User: An isoleucine on a target loop sits among side chains from both antibody chains. What surrounds it in this design against a thioesterase domain-containing protein from Lotharella globosa?

Target: MAAVAVQDLLDPDRNTCYGCGPHNREGLRLKSYWQDDCINEGKRGEELGDGSLGSCRASFLAKPHMNGGSPEITYGGIIASIVDCHGINTARAFITRSQGLVLGESSGSAPQIWCVTKSLRVDYRRPTPVGIPIELTARVTKTEKKNRIIHVKIKVESVDSKGNRKHTATGFVTAVRIKPRISKL

Starting Fv: VH: EVQLVQSGAEVKKPGESLKISCKGSGYVFTKVLIGWVRQMPGEGLEWLGIIHPGNSETKYSPSFQGQVTISVDKSINTAYLHWSSLKASDTAMYFCARAISLVSRSGRIGWVLHPWGQGTLVTVSS VL: EIQMTQSPSTLSASVGDRVTITCRASQSIDDGLAWYQQKPGKAPKLLIYKASSLVSGVPSRFSASGSGTEFTLTISGLQPDDFATYYCQQSYRRTIAFGQGTKVEIK

Predicted complex (target, then binder):
């Protein structure tokens, strides 16, 4: 049975994001998965003070048309887009998990947690090749105001067919939890 | 420090019942799965099953389905492996371990075992 | 059912050697593979998870690679503490299956 992506916890008719909306046929449809990261507890210096441990993982394959003017190199804006969405969904997963809910096992009635990006920063280190998997690993690094503001750090790596990794970018997302407006046509 | 401490060695006769324990400390017991692994003398590692301590949901290896019962008492942070009627072929070292949920690149859930308890030697002989 | 096959079953080596242990899965498991070390009378110890991620505190002479069906564990500059039995384990699709083990012995 496949894991449930964080993006799939939202109503798909409402989650139409270009970067990660599950049913947006014109979009990137990024999927982020929460996983336990308690193997190296307390040893990375980035651990949260409340004892919550975990990370989100996403994989993305850049198609040839997503190039940055060199056919082999992924457009930096694509990298920023998947970093942004992965960061936001990491924040949503963290909030859901901090409420004691199980992630990744089923798509039952999950709370509808909405976040927006307050800031996005991407530090590019190396070109990210088109046509090989791009892995994003994200962790919450700081929370403020009872989880209303969540800071997320994202490592971007390219992964070749033998599993060798190159760190190509680092992302920083500040997410703010919002109460979505109920609107009528 | 995360620790799993298992109950002591057991010497039993065929047909007797047995329940061995695994007590977790240093972490939130209900947030992390517990797995059980058997190692027969001189042999490799065999997975028996896994339990979610928060809701007692279990999954057994097909080879061991119906042969053992895995349970938990979350009020004392303890998991159990239970036989209702031991056989001589149950003689082995039994380990518990935290089962850490990881998601593969293709979105599949898998488990790795860390840390492990010290093991409980169970000897069943006439 | 995913079967894991290790090779070799036994490996004789000297201190300082570079040794490589291979693990093959009967079907693709992506990067869902772990490596364990076990010394006689002791519990196994996790060395590698997600095919190539080193557990904190494991010496850097241990490395691993692979994806899909073929995986390797490499020890560069074998030390006396490394003589042990090594197991691979698939961590894919809510099951656990171990390889049969590779015993690394002193030559």
């Amino acid at each position: 049975m496949a894991a449930v992506a964080v993006q799939d916890l939202l109503d798909p008719d409402r989650n139409t994001c270009y970067g990660c909306g599950p049913h947006n046929r014109e979009g990137l449809r990024l999927k982020s998965y929460w996983q336990d990261d308690c193997i190296n507890e307390g040893k990375r210096g980035e651990e949260l003070g409340d004892g919550s441990l975990g990370s989100c993982r996403a994989s993305f394959l850049a198609k040839p048309h997503m190039n940055g003017g060199s056919p082999e190199i992924t457009y930096g804006g694509i990298i920023a887009s998947i970093v942004d969405c992965h960061g936001i969904n990491t924040a949503r997963a963290f909030i859901t998990r901090s409420q004691g809910l199980v992630l990744g096992e089923s798509s039952g009635s999950a709370p509808q947690i909405w976040c927006v990006t307050k800031s996005l920063r991407v530090d590019y280190r190396r070109p990210t090749p088109v046509g090989i998997p791009i892995e994003l690993t994200a962790r919450v690094t700081k929370t403020e105001k009872k989880n209303r503001i969540i800071h997320v750090k994202i490592k971007v790596e390219s992964v070749d067919s033998k599993g060798n990794r190159k760190h190509t970018a680092t992302g920083f997302v500040t997410a703010v939890r919002i109460k979505p407006r109920i609107s009528k046509l | 420090e995360v620790q799993l401490v298992q109950s002591g060695a057991e010497v039993k006769k065929p047909g007797e019942s047995l329940k061995i324990s695994c007590k977790g400390s240093g972490y939130v017991f209900t947030k992390v799965l517990i797995g059980w692994v058997r190692q027969m003398p001189g042999e490799g590692l065999e997975w028996l099953g896994i339990i979610h301590p928060g809701n007692s949901e279990t999954k057994y290896s097909p080879s061991f389905q119906g042969q053992v019962t895995i349970s938990v008492d979350k009020s004392i942070n303890t998991a159990y492996l239970h036989w209702s009627s031991l056989k001589a072929s149950d003689t082995a070292m039994y380990f518990c371990a935290r089962a850490i949920s990881l998601v593969s690149r293709s979105g599949r859930i898998g488990w790795v075992l860390h840390p492990w308890g010290q093991g409980t030697l169970v000897t069943v002989s006439s | 059912e995913i079967q894991m096959t290790q090779s070799p079953s036994t490996l004789s080596a000297s201190v300082g050697d570079r040794v490589t242990i291979t693990c093959r899965a009967s079907q693709s498991i992506d990067d869902g593979l772990a490596w364990y070390q076990q010394k006689p009378g002791k519990a196994p110890k996790l060395l590698i998870y997600k095919a190539s991620s080193l557990v904190s505190g494991v010496p850097s002479r241990f490395s691993a690679s692979g994806s899909g069906t073929e995986f390797t564990l490499t020890i560069s500059g074998l030390q006396p503490d490394d003589f042990a039995t090594y197991y691979c384990q698939q961590s894919y699709r809510r099951t656990i299956a171990f390889g049969q083990g590779t015993k690394v012995e002193i030559k």

Expert: That is target Ile39, surrounded by VH Ile100 and His114 and VL Leu46, Tyr49 and Val55. CDR-H3 also reaches the target's strands and N-terminus. All structures and binding outcomes here are computational predictions, not assay measurements. Numbering is sequential along each chain, and each variant is built on and compared with the running best.

User: VH Arg105 touches target Pro133 and forms a salt bridge with Glu135, close to Arg57 and Arg165. VL Ser56 contacts target Asn40 and hydrogen-bonds to it through the backbone. Can I order VH Arg105Val + VL Ser56Asn without worrying about losing binding?

Expert: Yes, predicted binding improves, making this the running best. VH Val105 rests against target Glu135, and VL Asn56 keeps the Asn40 contacts. Relieving repulsion from the target's arginines may outweigh the lost salt bridge, though neither mutation is isolated.

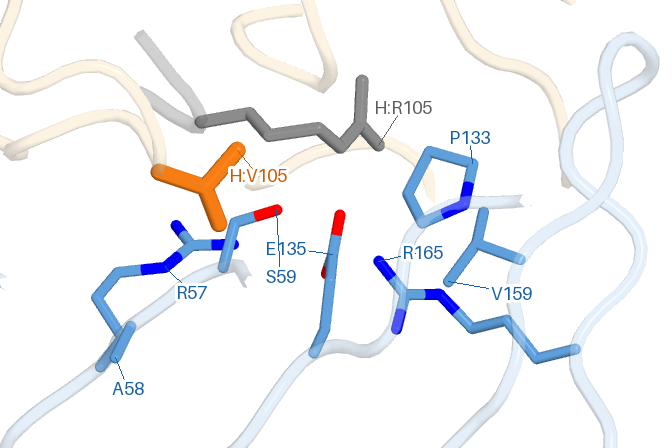
VH Arg105Val near target Arg57, Glu135 and Arg165, with the old side chain gray, the new orange and target residues blue. Throughout, dashed lines are the polar contacts of just the one model drawn; the text follows the consensus of the predictions, so the two can differ.

User: VH Arg98 bonds to the target's Cys38 backbone and pairs with Glu41, while VL Ser52 grazes target Arg165. Judge VH Arg98Phe + VL Ser52Asp: does predicted binding drop?

Expert: Yes, sharply, and no reliable binding pose emerges. Phenylalanine can supply neither of arginine's polar interactions, a plausible cause, although the aspartate may contribute.

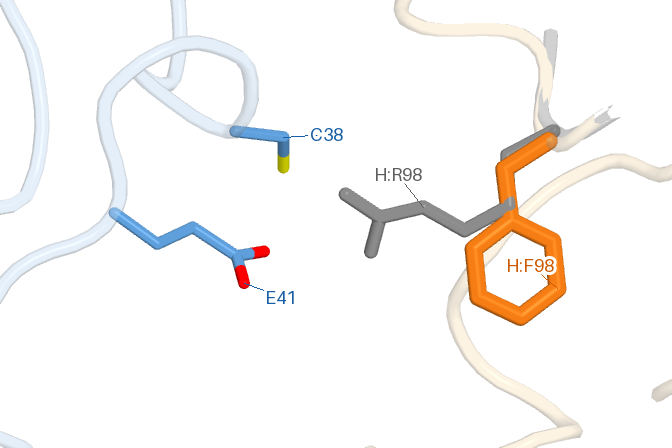
VH Arg98Phe laid onto the earlier pose, with target Cys38 and Glu41.

User: VH Tyr27 brushes target Arg44, and VH Leu102 lies against target Gln35 and Ile39. Does predicted binding survive VH Tyr27Leu + Leu102Arg intact?

Expert: No, it weakens greatly, leaving the antibody's placement uncertain. A charged arginine may fit poorly beside hydrophobic Ile39, but losing the tyrosine could also disturb CDR-H1.

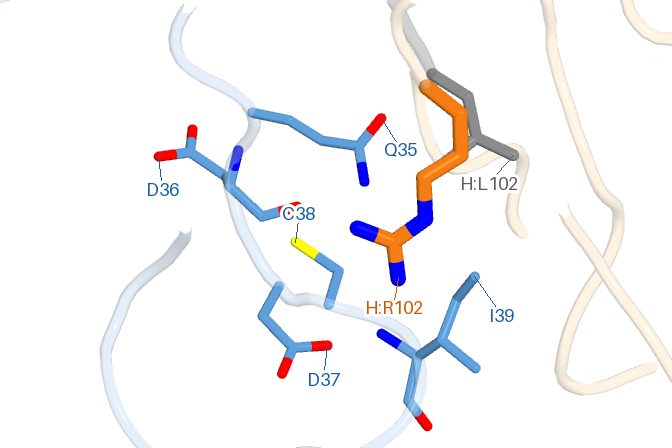
VH Leu102Arg laid onto the earlier pose, with target Gln35 and Ile39.

User: Next to that leucine, VH Val103 touches target Ala3 and Tyr33, with backbone hydrogen bonds to Gln35 and Arg57. Can I safely order VH Leu102Thr + Val103Phe?

Expert: No, predicted binding falls steeply, with no dependable pose. Threonine offers less nonpolar surface, and phenylalanine may crowd a stretch whose backbone must approach the target closely. Either could be responsible.

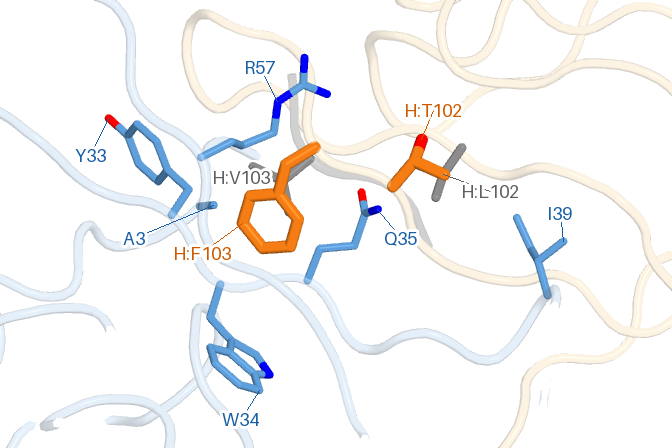
VH Leu102Thr + Val103Phe laid onto the earlier pose, with target Tyr33, Gln35 and Ile39.

User: VH Ile109 touches target Ala3. VL Asp31 pairs with target Arg57 and Arg165, near Glu135, and VL Tyr49 covers target Ile39 and hydrogen-bonds to Asn40. Judge VH Ile109Thr + VL Asp31Leu + VL Tyr49Leu: does predicted binding drop?

Expert: Yes, heavily, and the model cannot place the antibody with confidence. Nonpolar surface, a negative charge and a hydrogen-bonding ring go together, so their effects cannot be separated.

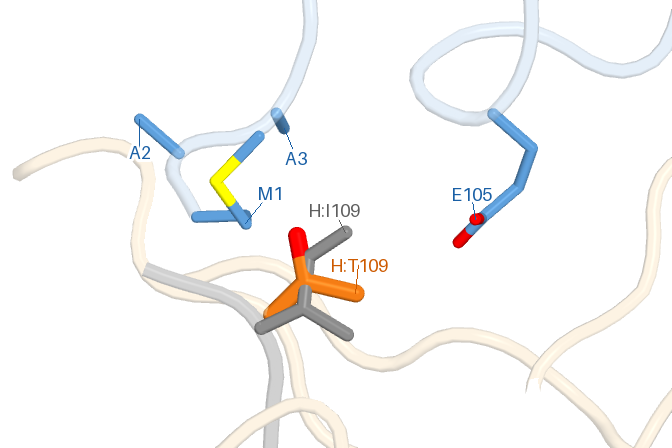
VH Ile109Thr with target Met1, Ala2 and Ala3.

User: VH Gly107 makes a backbone-to-backbone hydrogen bond with target Ala3. Does predicted binding survive VH Gly107Leu intact?

Expert: No, it weakens. The leucine meets target Tyr33, but the Ala3 bond disappears and the pose shifts, costing VH Val105 its contact with target Glu135. The loop may need a backbone shape that glycine adopts most easily.

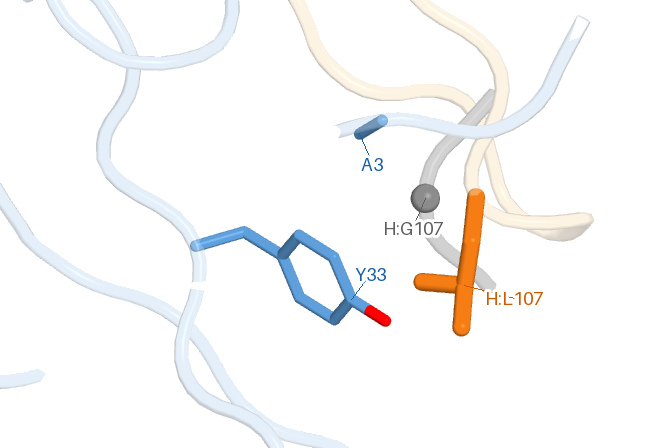
VH Gly107Leu with target Ala3 and Tyr33.

User: VL Lys50 sits near target Arg57, another positive charge. Can I order VL Lys50Phe without risking binding?

Expert: Yes, binding is expected to improve, and this becomes the running best. The ring lies against target Gln35 and Arg57, although VH Leu102 lets go of Gln35. The gain probably comes from replacing repulsion with a flat surface that suits arginine.

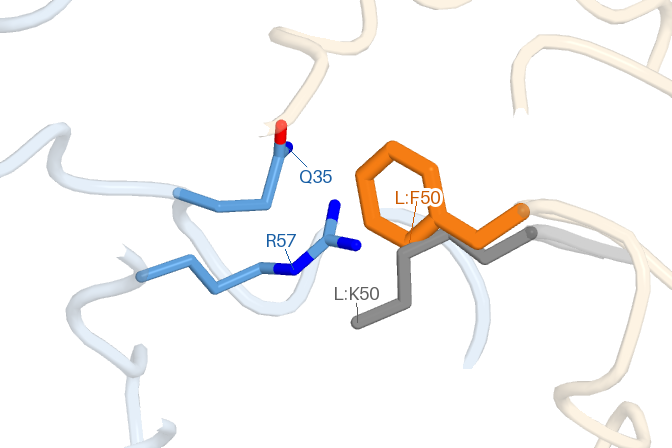
VL Lys50Phe with target Gln35 and Arg57.

User: With VL Tyr49 on target Ile39 and Asn40, and VL Phe50 on Gln35 and Arg57, judge VL Tyr49Ile + Phe50Tyr: does predicted binding drop?

Expert: Yes, by a lot. The pose moves, neither new residue keeps a steady contact, and VH His114 loses its bond to the target's Ile39 backbone. Removing the ring and hydroxyl of VL Tyr49 is a likely cause, but the added hydroxyl next door may matter too.

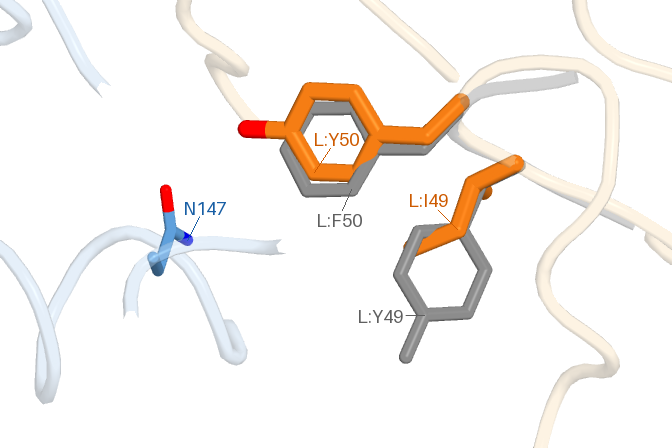
VL Tyr49Ile + Phe50Tyr, with the old binder laid onto the new pose and target Asn147 drawn.

User: VH Arg108 has no lasting contact with the target. Does predicted binding survive VH Arg108Lys intact?

Expert: Yes, essentially unchanged. Lysine keeps the charge and likewise makes no steady contact, which probably explains the tolerance. The running best keeps its arginine.

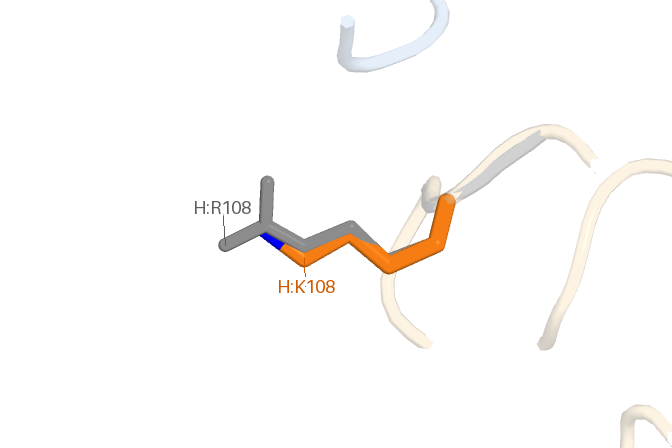
VH Arg108Lys, with no target residue close enough to draw.

User: VH Ser104 skims target Tyr33 and Arg57, VH Gly107 bonds to target Ala3, and VL Phe50 covers target Gln35 and Arg57. Can I safely order VH Ser104Phe + VH Gly107Tyr + VL Phe50Ser?

Expert: No, predicted binding is far weaker, and no convincing pose forms. The new rings may crowd the CDR-H3 tip, while serine gives up the VL ring's packing.

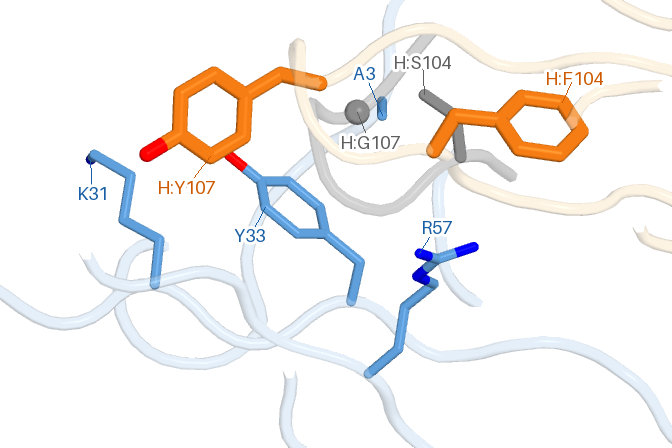
VH Ser104Phe + Gly107Tyr with target Ala3, Tyr33 and Arg57.

User: VH Ser101 hydrogen-bonds to target Glu105, and VL Phe50 still rests on target Gln35 and Arg57. Judge VH Ser101Arg + VL Phe50Leu: does predicted binding drop?

Expert: Yes, it drops. The arginine forms a salt bridge with target Glu105 and hydrogen bonds with Trp34 and Asp36, but the leucine only grazes Gln35 and Arg57. Losing the ring may outweigh the new polar contacts, or the arginine may carry its own cost.

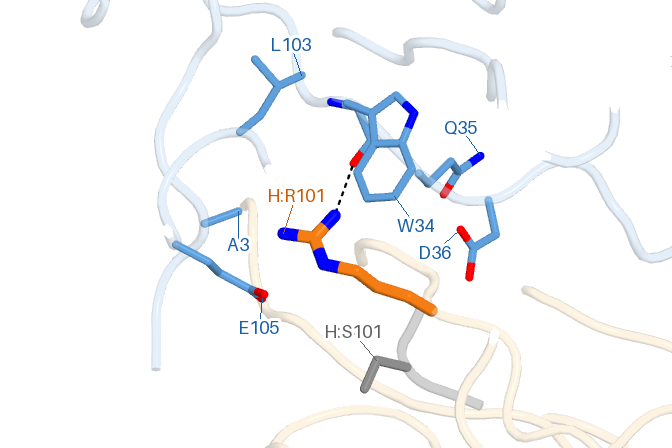
VH Ser101Arg with target Trp34, Asp36 and Glu105.

User: VH Val103 and Gly107 both contact target Ala3, the valine also holding Tyr33, Gln35 and Arg57, and VL Phe50 meets those last two. Does predicted binding survive VH Val103Ile + VH Gly107Asn + VL Phe50Leu intact?

Expert: No, it weakens severely, without a trustworthy pose. Losing the glycine and the ring are both plausible causes, so this says little about isoleucine alone.

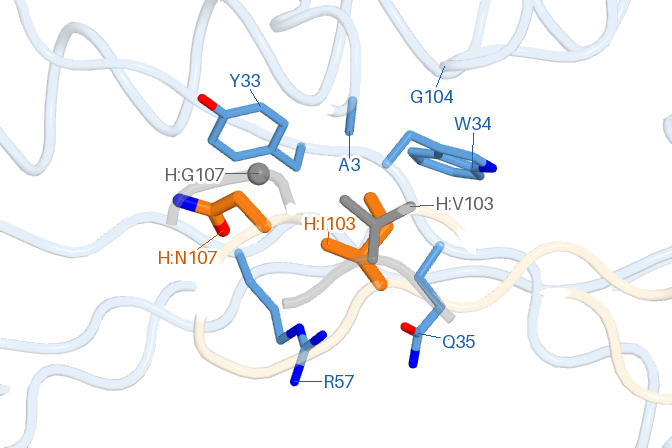
VH Val103Ile + Gly107Asn with target Ala3, Tyr33 and Arg57.

User: VH Ser101 bonds to target Glu105, while VH Arg108 and VL Arg93 make no steady contact. Can I order VH Ser101Val + VH Arg108Lys + VL Arg93Gly without losing binding?

Expert: Yes, predicted binding improves, and all three enter the running best. The valine brushes target Gln35, the lysine brushes Met1, and the glycine makes no steady contact. Contacts with target Glu105 fade, while VH Ile109 gains target Met1 and Ala2, and VH Val105 gains Ala58. The loop may settle better. Since the lysine alone was neutral, the other mutations or the combination probably account for the gain.

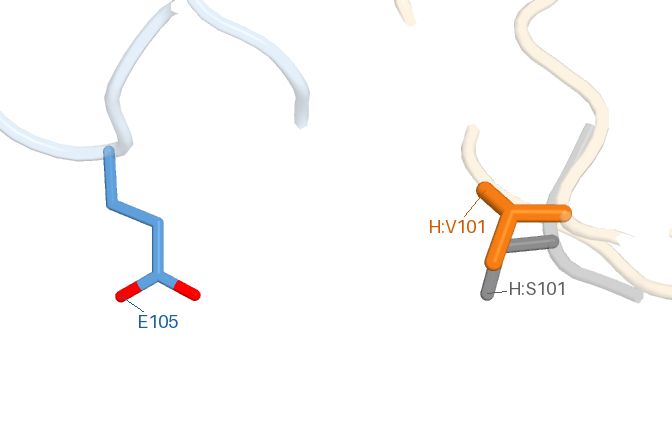
VH Ser101Val with target Glu105.

User: VH Gly107 retains its backbone bond to target Ala3. Judge VH Gly107Arg: does predicted binding drop?

Expert: Yes, drastically, and no pose is well supported. A long, charged side chain probably cannot be accommodated without reshaping the loop.

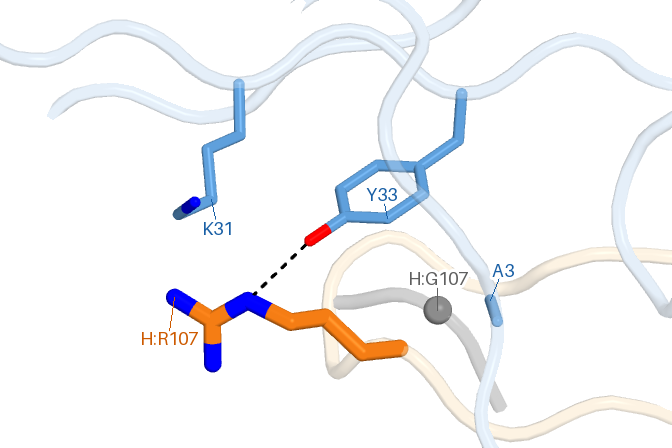
VH Gly107Arg with target Ala3, Lys31 and Tyr33.

User: At that same contact with target Ala3, does predicted binding survive VH Gly107Ser intact?

Expert: No, it falls a long way. Serine keeps the backbone bond and touches target Ala3 and Tyr33, while VH Val105 loses target Glu135. These contacts hardly explain so large a loss. With small and large replacements alike faring worse, glycine's backbone freedom seems a better explanation than size alone.

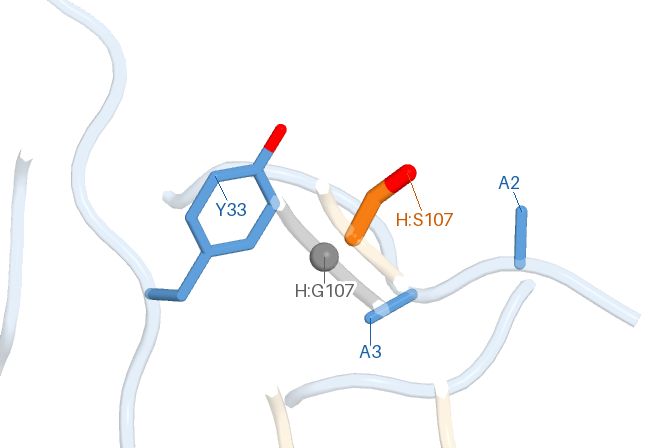
VH Gly107Ser with target Ala2, Ala3 and Tyr33.

User: VH Ser106 only just reaches target Tyr33. Can I order VH Ser106Asp without worrying about binding?

Expert: No, predicted binding drops sharply. Aspartate still only grazes Tyr33. VL Gly66 gains a backbone bond with target Lys162, but VH Val103 loses its bond to target Arg57. The charge may unsettle the loop tip, though the contacts leave the cause unclear.

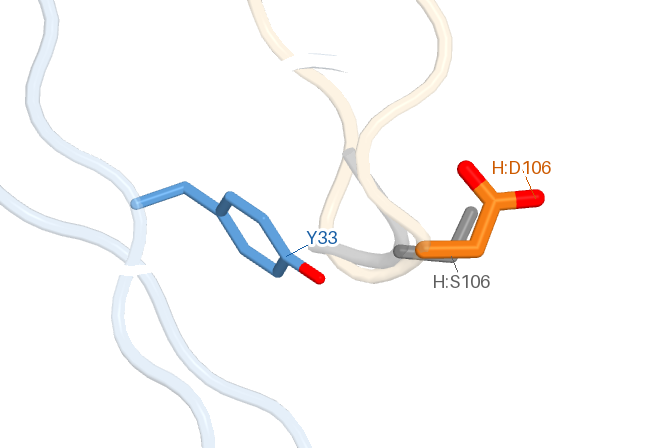
VH Ser106Asp with target Tyr33.

User: Which design comes out best overall?

Expert: The one carrying VH Ser101Val + Arg105Val + Arg108Lys and VL Lys50Phe + Ser56Asn + Arg93Gly. Its modelled interface is confident, and its predicted binding is far better than the starting design's.

Final Fv: VH: EVQLVQSGAEVKKPGESLKISCKGSGYVFTKVLIGWVRQMPGEGLEWLGIIHPGNSETKYSPSFQGQVTISVDKSINTAYLHWSSLKASDTAMYFCARAIVLVSVSGKIGWVLHPWGQGTLVTVSS VL: EIQMTQSPSTLSASVGDRVTITCRASQSIDDGLAWYQQKPGKAPKLLIYFASSLVNGVPSRFSASGSGTEFTLTISGLQPDDFATYYCQQSYGRTIAFGQGTKVEIK

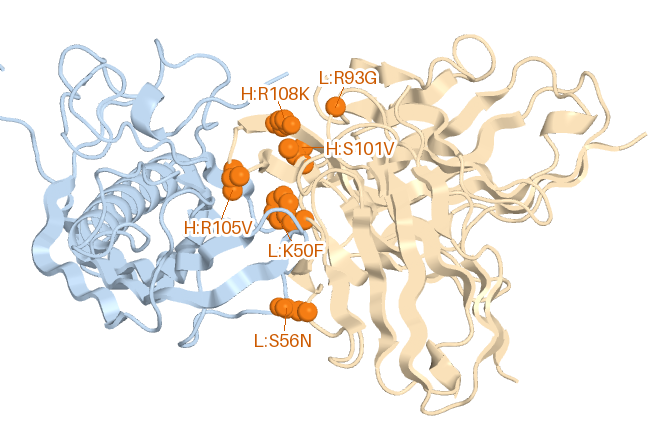
The final complex, with the target pale blue, the binder pale orange and side chains that differ from the start as orange spheres.

User: What does this target want from a binder?

Expert: The predictions favor a largely nonpolar cradle for target Ile39, built from VH Ile100, Val112 and His114 and VL Leu46, Tyr49 and Val55. Polar partners line its edge: VH Arg98 for the target's Cys38 backbone and Glu41, and VL Tyr49 and Asn56 for Asn40.

Around target Arg57, they favor an aromatic ring at VL 50, a compact nonpolar residue at VH 105 and the negative charge of VL Asp31. Toward the target's N-terminus, they favor VH Val103, Gly107 and Ile109, combining close packing with backbone hydrogen bonds. Evidence for most of these positions comes from contacts or combined mutations, and is most direct for VL Phe50 and VH Gly107.

Avoid positive charge facing target Arg57, aspartate at VH 106 and replacement of VH Gly107. Extra contacts alone do not guarantee better predicted binding.